Tuning a minibinder against Survivin

The starting design is a 78-residue helical minibinder that rests its second and third helices against a largely hydrophobic surface of its target, Survivin.

Target sequence: MGAEKEENIDTEAELEEFAMHFEANRLDSFKDWPFLEDCSCVPQKLAEAGFYHIPSEQEPDAVRCFMCLKELDGWEPDDDPMSEHKKHAPKCPFIKHWKPEEEYTVTDFIKSIAERQQARVKRIAETKIKEFKQQAEEVRKQMELLA

Starting binder sequence: GSEELSEEEEKYMKRVEKIMEKLTEEFKEESGGNEKEIYFVKEMFKFLLEFLRKKKLFDKVTADEIREFYEIVKAPLQ

Co-folded model of the target and the binder:
């Protein structure tokens, strides 16, 4: 359990996530990836499409976009990472306005950090709203039982 | 070799580093000396420095842009 669960953020985990802004770091994240040769979904292509490897025992091929935080798994050899990213997360700023990392300006880099932070805040807010709605429904049911 | 900065590039880098140091001191006061958060801010500045070095953009980044980056980084710590 560690420290108090109301701690603000896990700063070390956040730094590890922010390191994924660099394509080379995303490429380096791939461990024991099963599709290497004669495949479309290879680590280099996944990294170019914004993905890094987040394997688990149950989902050894899970990946996440560094900017929109979308998670994908169930990869097949002929999947094209760029196409899969556009299909499953069409509003992702990274994939929607994709360009090679070497073409990024200072403005582009700062904006990408801001976009990722907005995505994180949005996911946290959506989770809290969902939890609030579930609690409110439970209270309503309890109030009706008392009536 | 190719990783060395020219004398002019180093001058711009030093200017950027001084701006970052000033913002880090500002954050130390705001955070009440929270060492984890101060470390986070410092490490995020290192990410920006790495980007600027790879792209040789020290002469292109403005003080306003560095502050904008700082404000973005700082927001989730509040």
């Amino acid at each position: 359990m560690g420290a108090e669960k109301e701690e603000n953020i896990d700063t070390e985990a956040e730094l590890e996530e922010f390191a994924m802004h660099f394509e080379a770091n995303r490429l380096d994240s791939f461990k024991d990836w099963p599709f290497l040769e004669d495949c479309s979904c290879v680590p280099q292509k996944l990294a170019e499409a914004g993905f890094y490897h987040i394997p688990s025992e149950q989902e050894p091929d899970a990946v996440r976009c560094f900017m929109c935080l979308k998670e994908l798994d169930g990869w097949e050899p002929d999947d094209d990472p760029m196409s899969e990213h556009k299909k499953h997360a069409p509003k992702c700023p990274f994939i929607k306005h994709w360009k090679p990392e070497e073409e990024y300006t200072v403005t582009d880099f700062i904006k990408s950090i801001a976009e990722r932070q907005q995505a994180r805040v949005k996911r946290i807010a959506e989770t809290k709203i969902k939890e609030f709605k579930q609690q409110a429904e439970e209270v309503r049911k309890q109030m009706e039982l008392l009536a | 070799g190719s990783e060395e900065l020219s004398e002019e590039e180093e001058k711009y880098m030093k200017r950027v580093e001084k701006i970052m140091e000033k913002l880090t001191e500002e954050f130390k006061e705001e955070s009440g000396g929270n060492e984890k958060e101060i470390y986070f801010v410092k490490e995020m500045f290192k990410f920006l420095l790495e980007f600027l070095r790879k792209k040789k953009l020290f002469d292109k980044v403005t003080a306003d842009e560095i502050r904008e980056f700082y404000e973005i980084v700082k927001a989730p710590l509040q």

The binder's second helix runs past Survivin's Leu15, Phe18, Phe22 and Phe109. A binder loop covers the target's Val106, and the third helix lies against its Ile110, Ile113 and Ala114. All structures here, and all verdicts on whether binding rises, falls or holds, come from computation rather than measurement. Each step mutates the binder and is compared with the baseline, the best design so far.

1. Tyr39, in the second helix, rests on Survivin's Leu15. How does Y39L look for binding? Prediction: unremarkable, with binding about unchanged. Leucine makes no lasting contact with the target, so the ring's packing seems dispensable. Tyrosine stays.

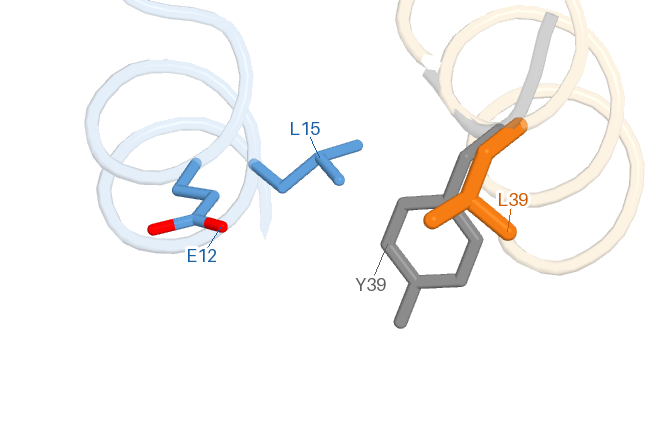
Y39L beside Survivin's Glu12 and Leu15, with the old side chain gray, the new one orange and target residues blue. These views use one predicted model apiece and draw its polar contacts as dashes; only those that persist from model to model count as bonds in the text.

2. Glu37, also in the second helix, has no steady contact with Survivin. What happens to binding in the E37D variant? Prediction: it likely stays put. Aspartate keeps the charge and is no more engaged. Elsewhere, the binder's Tyr39 gains a hydrogen bond to the target's Glu12, among other shifts that bring no net benefit. The baseline stands.

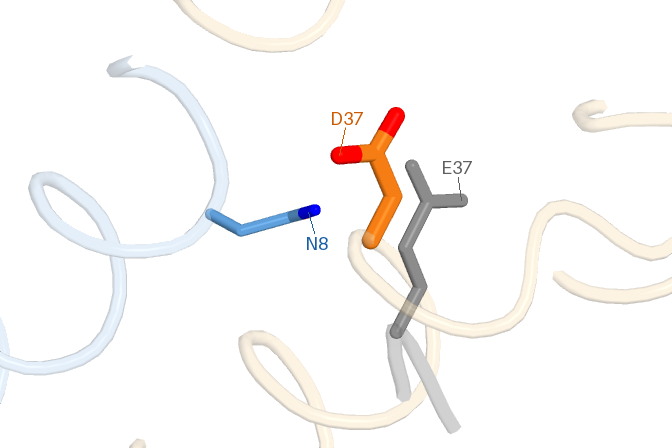
E37D near Survivin's Asn8.

3. Ile72, in the third helix, sits against Survivin's Ile113 and Ala114. In which direction does I72V push binding? Prediction: nowhere much. Valine is a carbon smaller but reaches both partners, suggesting that either branched hydrophobic side chain suffices. Isoleucine remains.

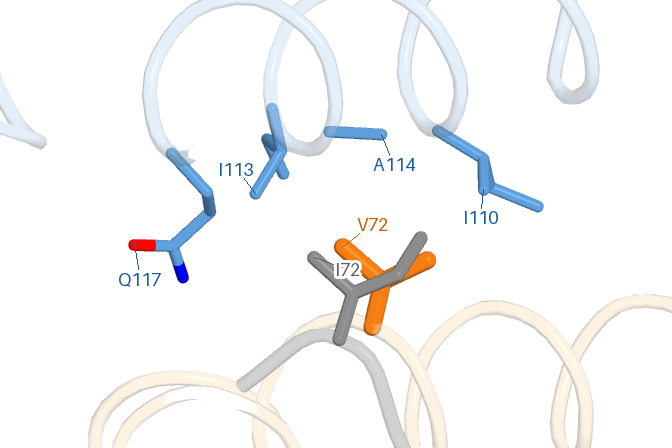
I72V with Survivin's Ile110, Ile113, Ala114 and Gln117.

4. Glu65, in the third helix, lies against Survivin's Val106 and Ile110 and hydrogen-bonds to its Thr107. How does E65F look for binding? Prediction: very poor; binding deteriorates sharply. Phenylalanine keeps the packing but cannot make the hydrogen bond. Contacts also rearrange elsewhere, with the binder's Val61 leaving the target's Val106 and its Phe51 leaving the target's Tyr104. The lost bond, the ring's bulk or both may be responsible, and the mutation is dropped.

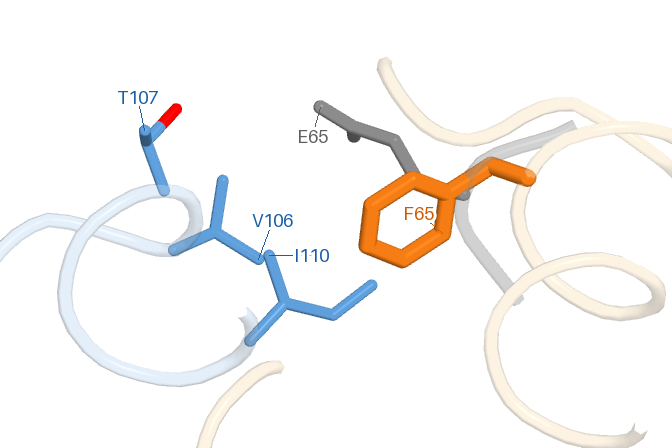
E65F with Survivin's Val106, Thr107 and Ile110.

5. Lys55, in the second helix, hydrogen-bonds to the backbone of Survivin's Glu102. What happens to binding in the K55H variant? Prediction: it likely goes up. Histidine hydrogen-bonds to the target's Glu101 and packs against both glutamates. The neighboring binder residue Lys54 gains a salt bridge to Glu101, although the binder's Phe51 loses touch with the target's Val106. A compact polar ring may fit this acidic patch better than a flexible lysine. K55H joins the baseline.

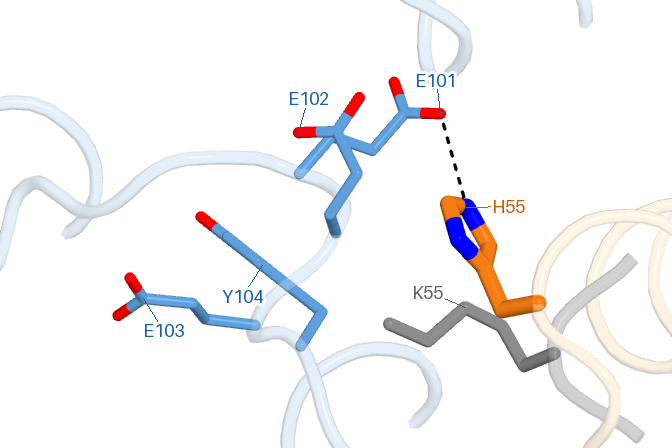
K55H with Survivin's Glu101, Glu102, Glu103 and Tyr104.

6. The binder's Glu65 still touches Survivin's Val106 and Ile110 and bonds to its Thr107. In which direction does E65Q push binding? Prediction: neither up nor down. Glutamine preserves the packing and the hydrogen bond. Together with step 4, this suggests that shape and hydrogen bonding matter here more than charge. Glutamate is retained.

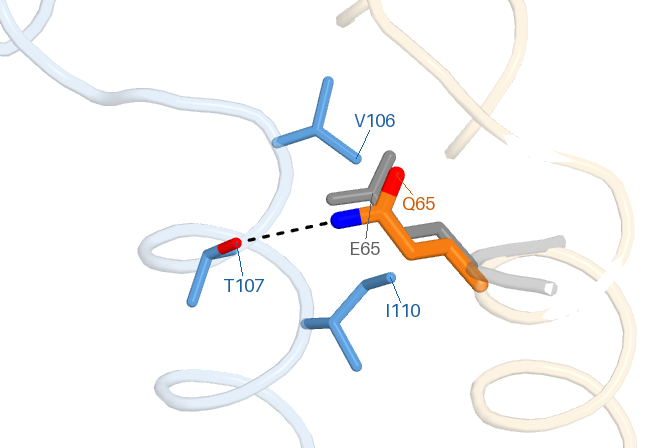
E65Q with Survivin's Val106, Thr107 and Ile110.

7. The binder's Tyr39 leans on Survivin's Leu15. How does Y39H look for binding? Prediction: neutral, with binding much as before. Histidine only grazes the target's Glu12 and Leu15. As with leucine, loosening this contact appears to cost little. The baseline keeps tyrosine.

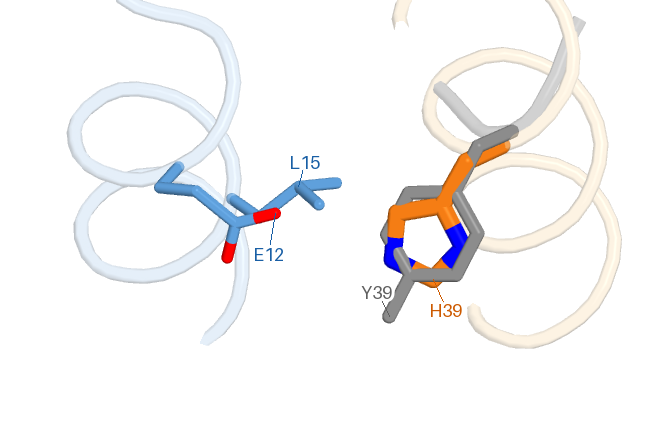
Y39H beside Survivin's Glu12 and Leu15.

8. Phe47, in the second helix, presses against Survivin's Leu15, Phe18 and Ala19. What happens to binding in the F47L variant? Prediction: it likely rises. Leucine keeps the target's Phe18 and trades the other partners for Phe22 and Phe109. The binder's Tyr39 also picks up the target's Thr11 and Glu12, hydrogen-bonding to the latter, while its Leu77 leaves the target's Ile9. A branched aliphatic side chain probably nests among the aromatic rings better than another ring does. The baseline becomes K55H+F47L.

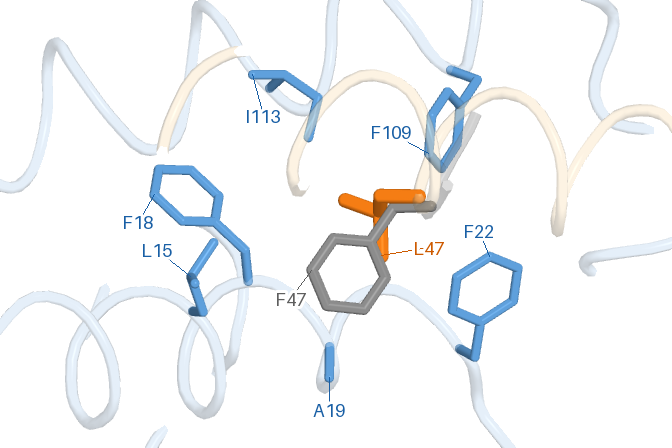
F47L with Survivin's Leu15, Phe18, Ala19, Phe22, Phe109 and Ile113.

9. Leu48, next along the second helix, meets Survivin's Phe109. In which direction does L48N push binding? Prediction: downward. Asparagine scarcely reaches the ring, and the binder's Tyr39 loses its hold on the target's Thr11 and Glu12. A polar amide is probably a poor substitute for leucine against this nonpolar surface. Leucine stays.

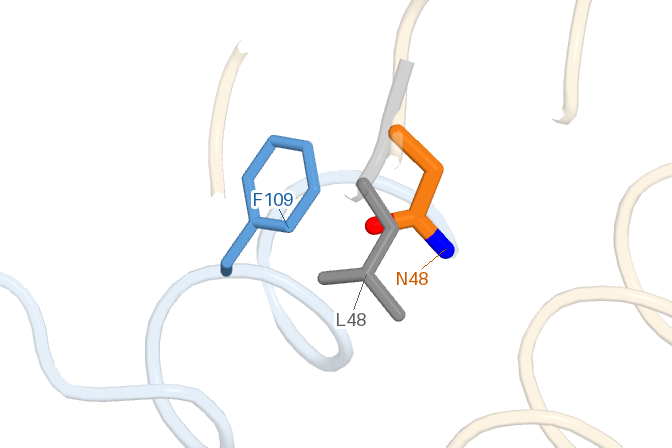
L48N beside Survivin's Phe109.

10. Phe69, in the third helix, rests on Survivin's Ile110. How does F69V look for binding? Prediction: very unfavorable, with a large fall. Valine still touches Ile110, so the local contact does not explain the drop. However, the hydrogen bonds from the binder's Glu65 to the target's Thr107 and from its Tyr39 to the target's Glu12 disappear. The large ring may help hold the binder's helices in position, and valine also favors helices less. The mutation is discarded.

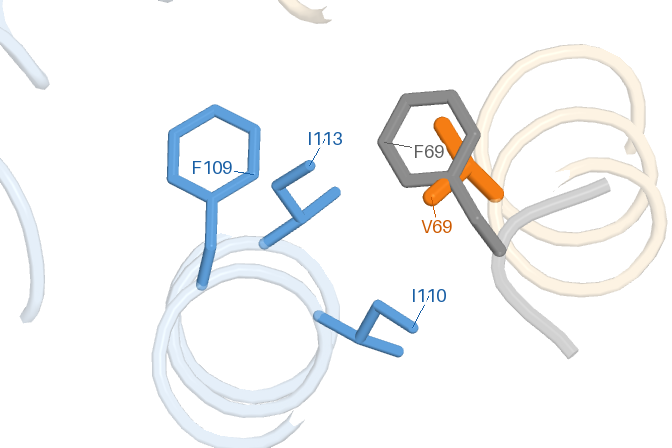
F69V with Survivin's Phe109, Ile110 and Ile113.

11. Glu43, in the second helix, lies against Survivin's Leu15. What happens to binding in the E43Q variant? Prediction: it likely holds steady. Glutamine makes the same contact, which presumably relies on the carbon stem both residues share rather than on charge. The baseline is unchanged.

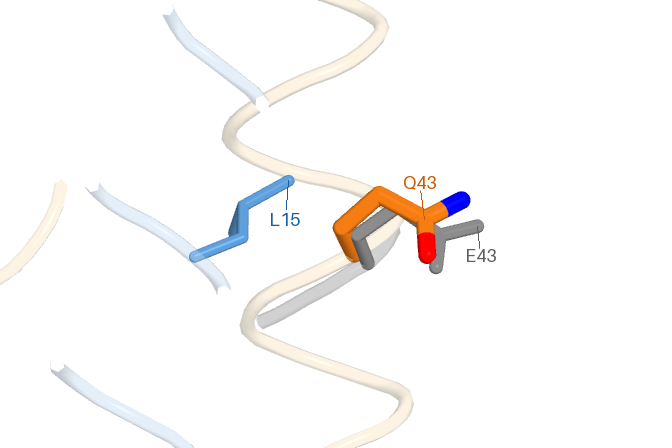
E43Q beside Survivin's Leu15.

12. Val61, in the loop before the third helix, touches Survivin's Val106. In which direction does V61I push binding? Prediction: nowhere; it stays about level. Isoleucine meets the same residue, and its extra carbon finds no new partner. Valine remains.

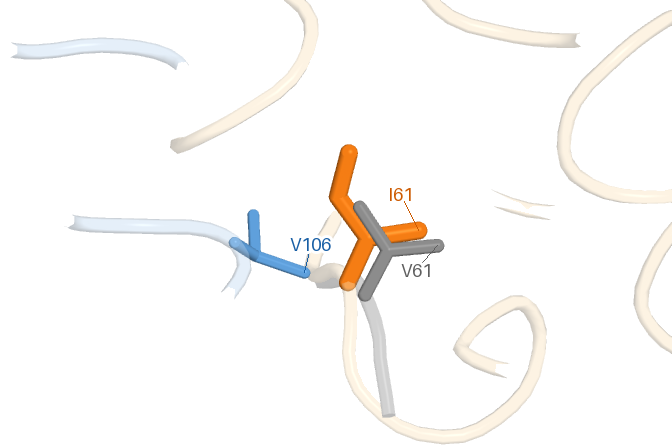
V61I beside Survivin's Val106.

13. Glu21, in the binder's first helix, makes no lasting contact with Survivin. How does E21D look for binding? Prediction: uneventful, with binding essentially the same. Aspartate also stays clear of the target, so this conservative swap probably has little to act on. It is not adopted.

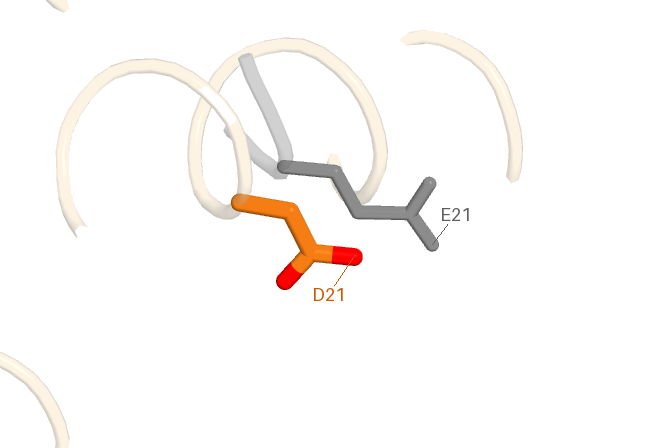
E21D, with no target residue close enough to be drawn.

14. The binder's Leu47, introduced in step 8, sits among Survivin's Phe18, Phe22 and Phe109. What happens to binding in the L47A variant? Prediction: it likely goes down. Alanine reaches only Phe18, and the binder's Tyr39 lets go of the target's Thr11 and Glu12. New contacts around the third helix do not compensate. Smaller is evidently not always better here: leucine seems to fill a space that phenylalanine fits less well and alanine leaves partly empty. Leucine is kept.

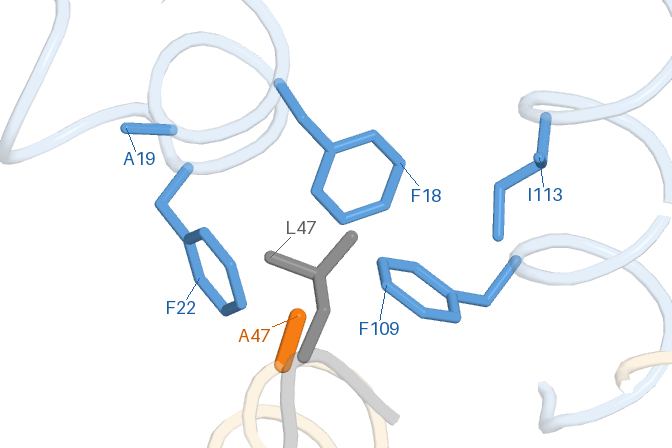
L47A with Survivin's Phe18, Ala19, Phe22, Phe109 and Ile113.

15. Glu68, in the third helix, lies against Survivin's Ile110. In which direction does E68A push binding? Prediction: neither way to speak of. Alanine loses the contact, which suggests that it contributes little. The baseline stands.

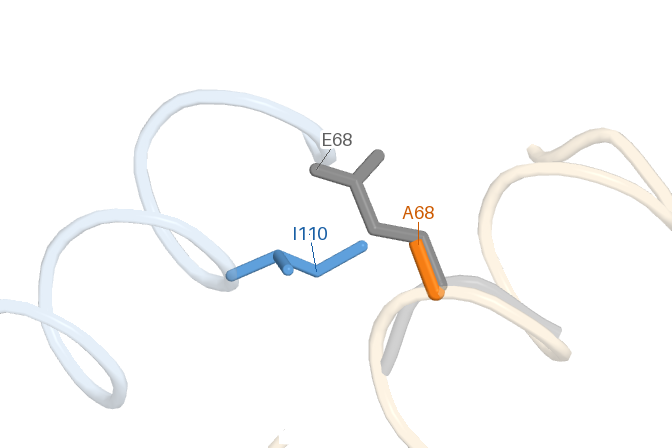
E68A beside Survivin's Ile110.

16. The binder's Glu68 therefore still touches Survivin's Ile110. How does E68K look for binding? Prediction: unremarkable; binding is about the same. Lysine keeps the contact while reversing the charge, so this position seems indifferent to charge as well as length. Glutamate stays.

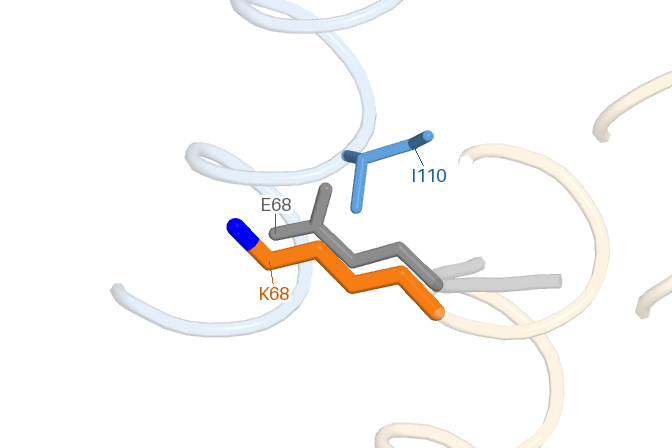
E68K beside Survivin's Ile110.

The best design overall is K55H+F47L. Its interface is modelled with confidence, and it is predicted to bind far better than the starting design.

Final binder sequence: GSEELSEEEEKYMKRVEKIMEKLTEEFKEESGGNEKEIYFVKEMFKLLLEFLRKHKLFDKVTADEIREFYEIVKAPLQ

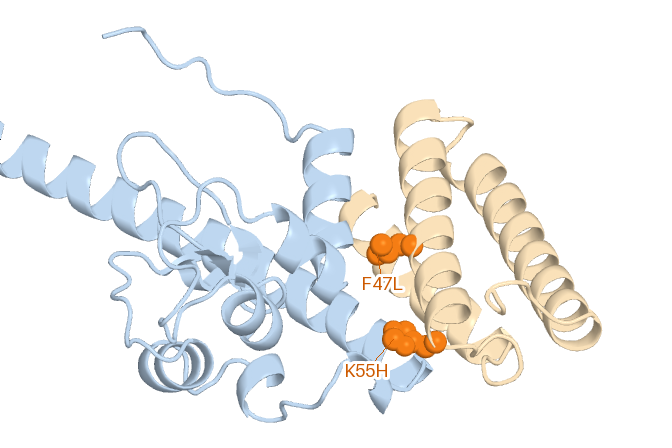
The whole final complex, with Survivin pale blue, the binder pale orange and the side chains changed by K55H+F47L as orange spheres.

For Survivin, the predictions favor well-fitted hydrophobic side chains bordered by polar contacts. Binder position 47 does best with leucine among the target's Phe18, Phe22 and Phe109. Leucine also suits binder position 48, against Phe109, and a large ring suits position 69, against the target's Ile110. The binder's Phe40, Met44, Phe51 and Leu57 add to this modelled surface but were not varied. At the polar margins, the predictions favor histidine at binder position 55, beside the target's Glu101 and Glu102, and glutamate or glutamine at 65, bonding to its Thr107.

Binder positions 61 and 72 accept either valine or isoleucine, while 21, 37, 39, 43 and 68 tolerate the substitutions tried without predicted gain. The changes to avoid are those expected to weaken binding: alanine at 47, asparagine at 48 and, above all, phenylalanine at 65 or valine at 69.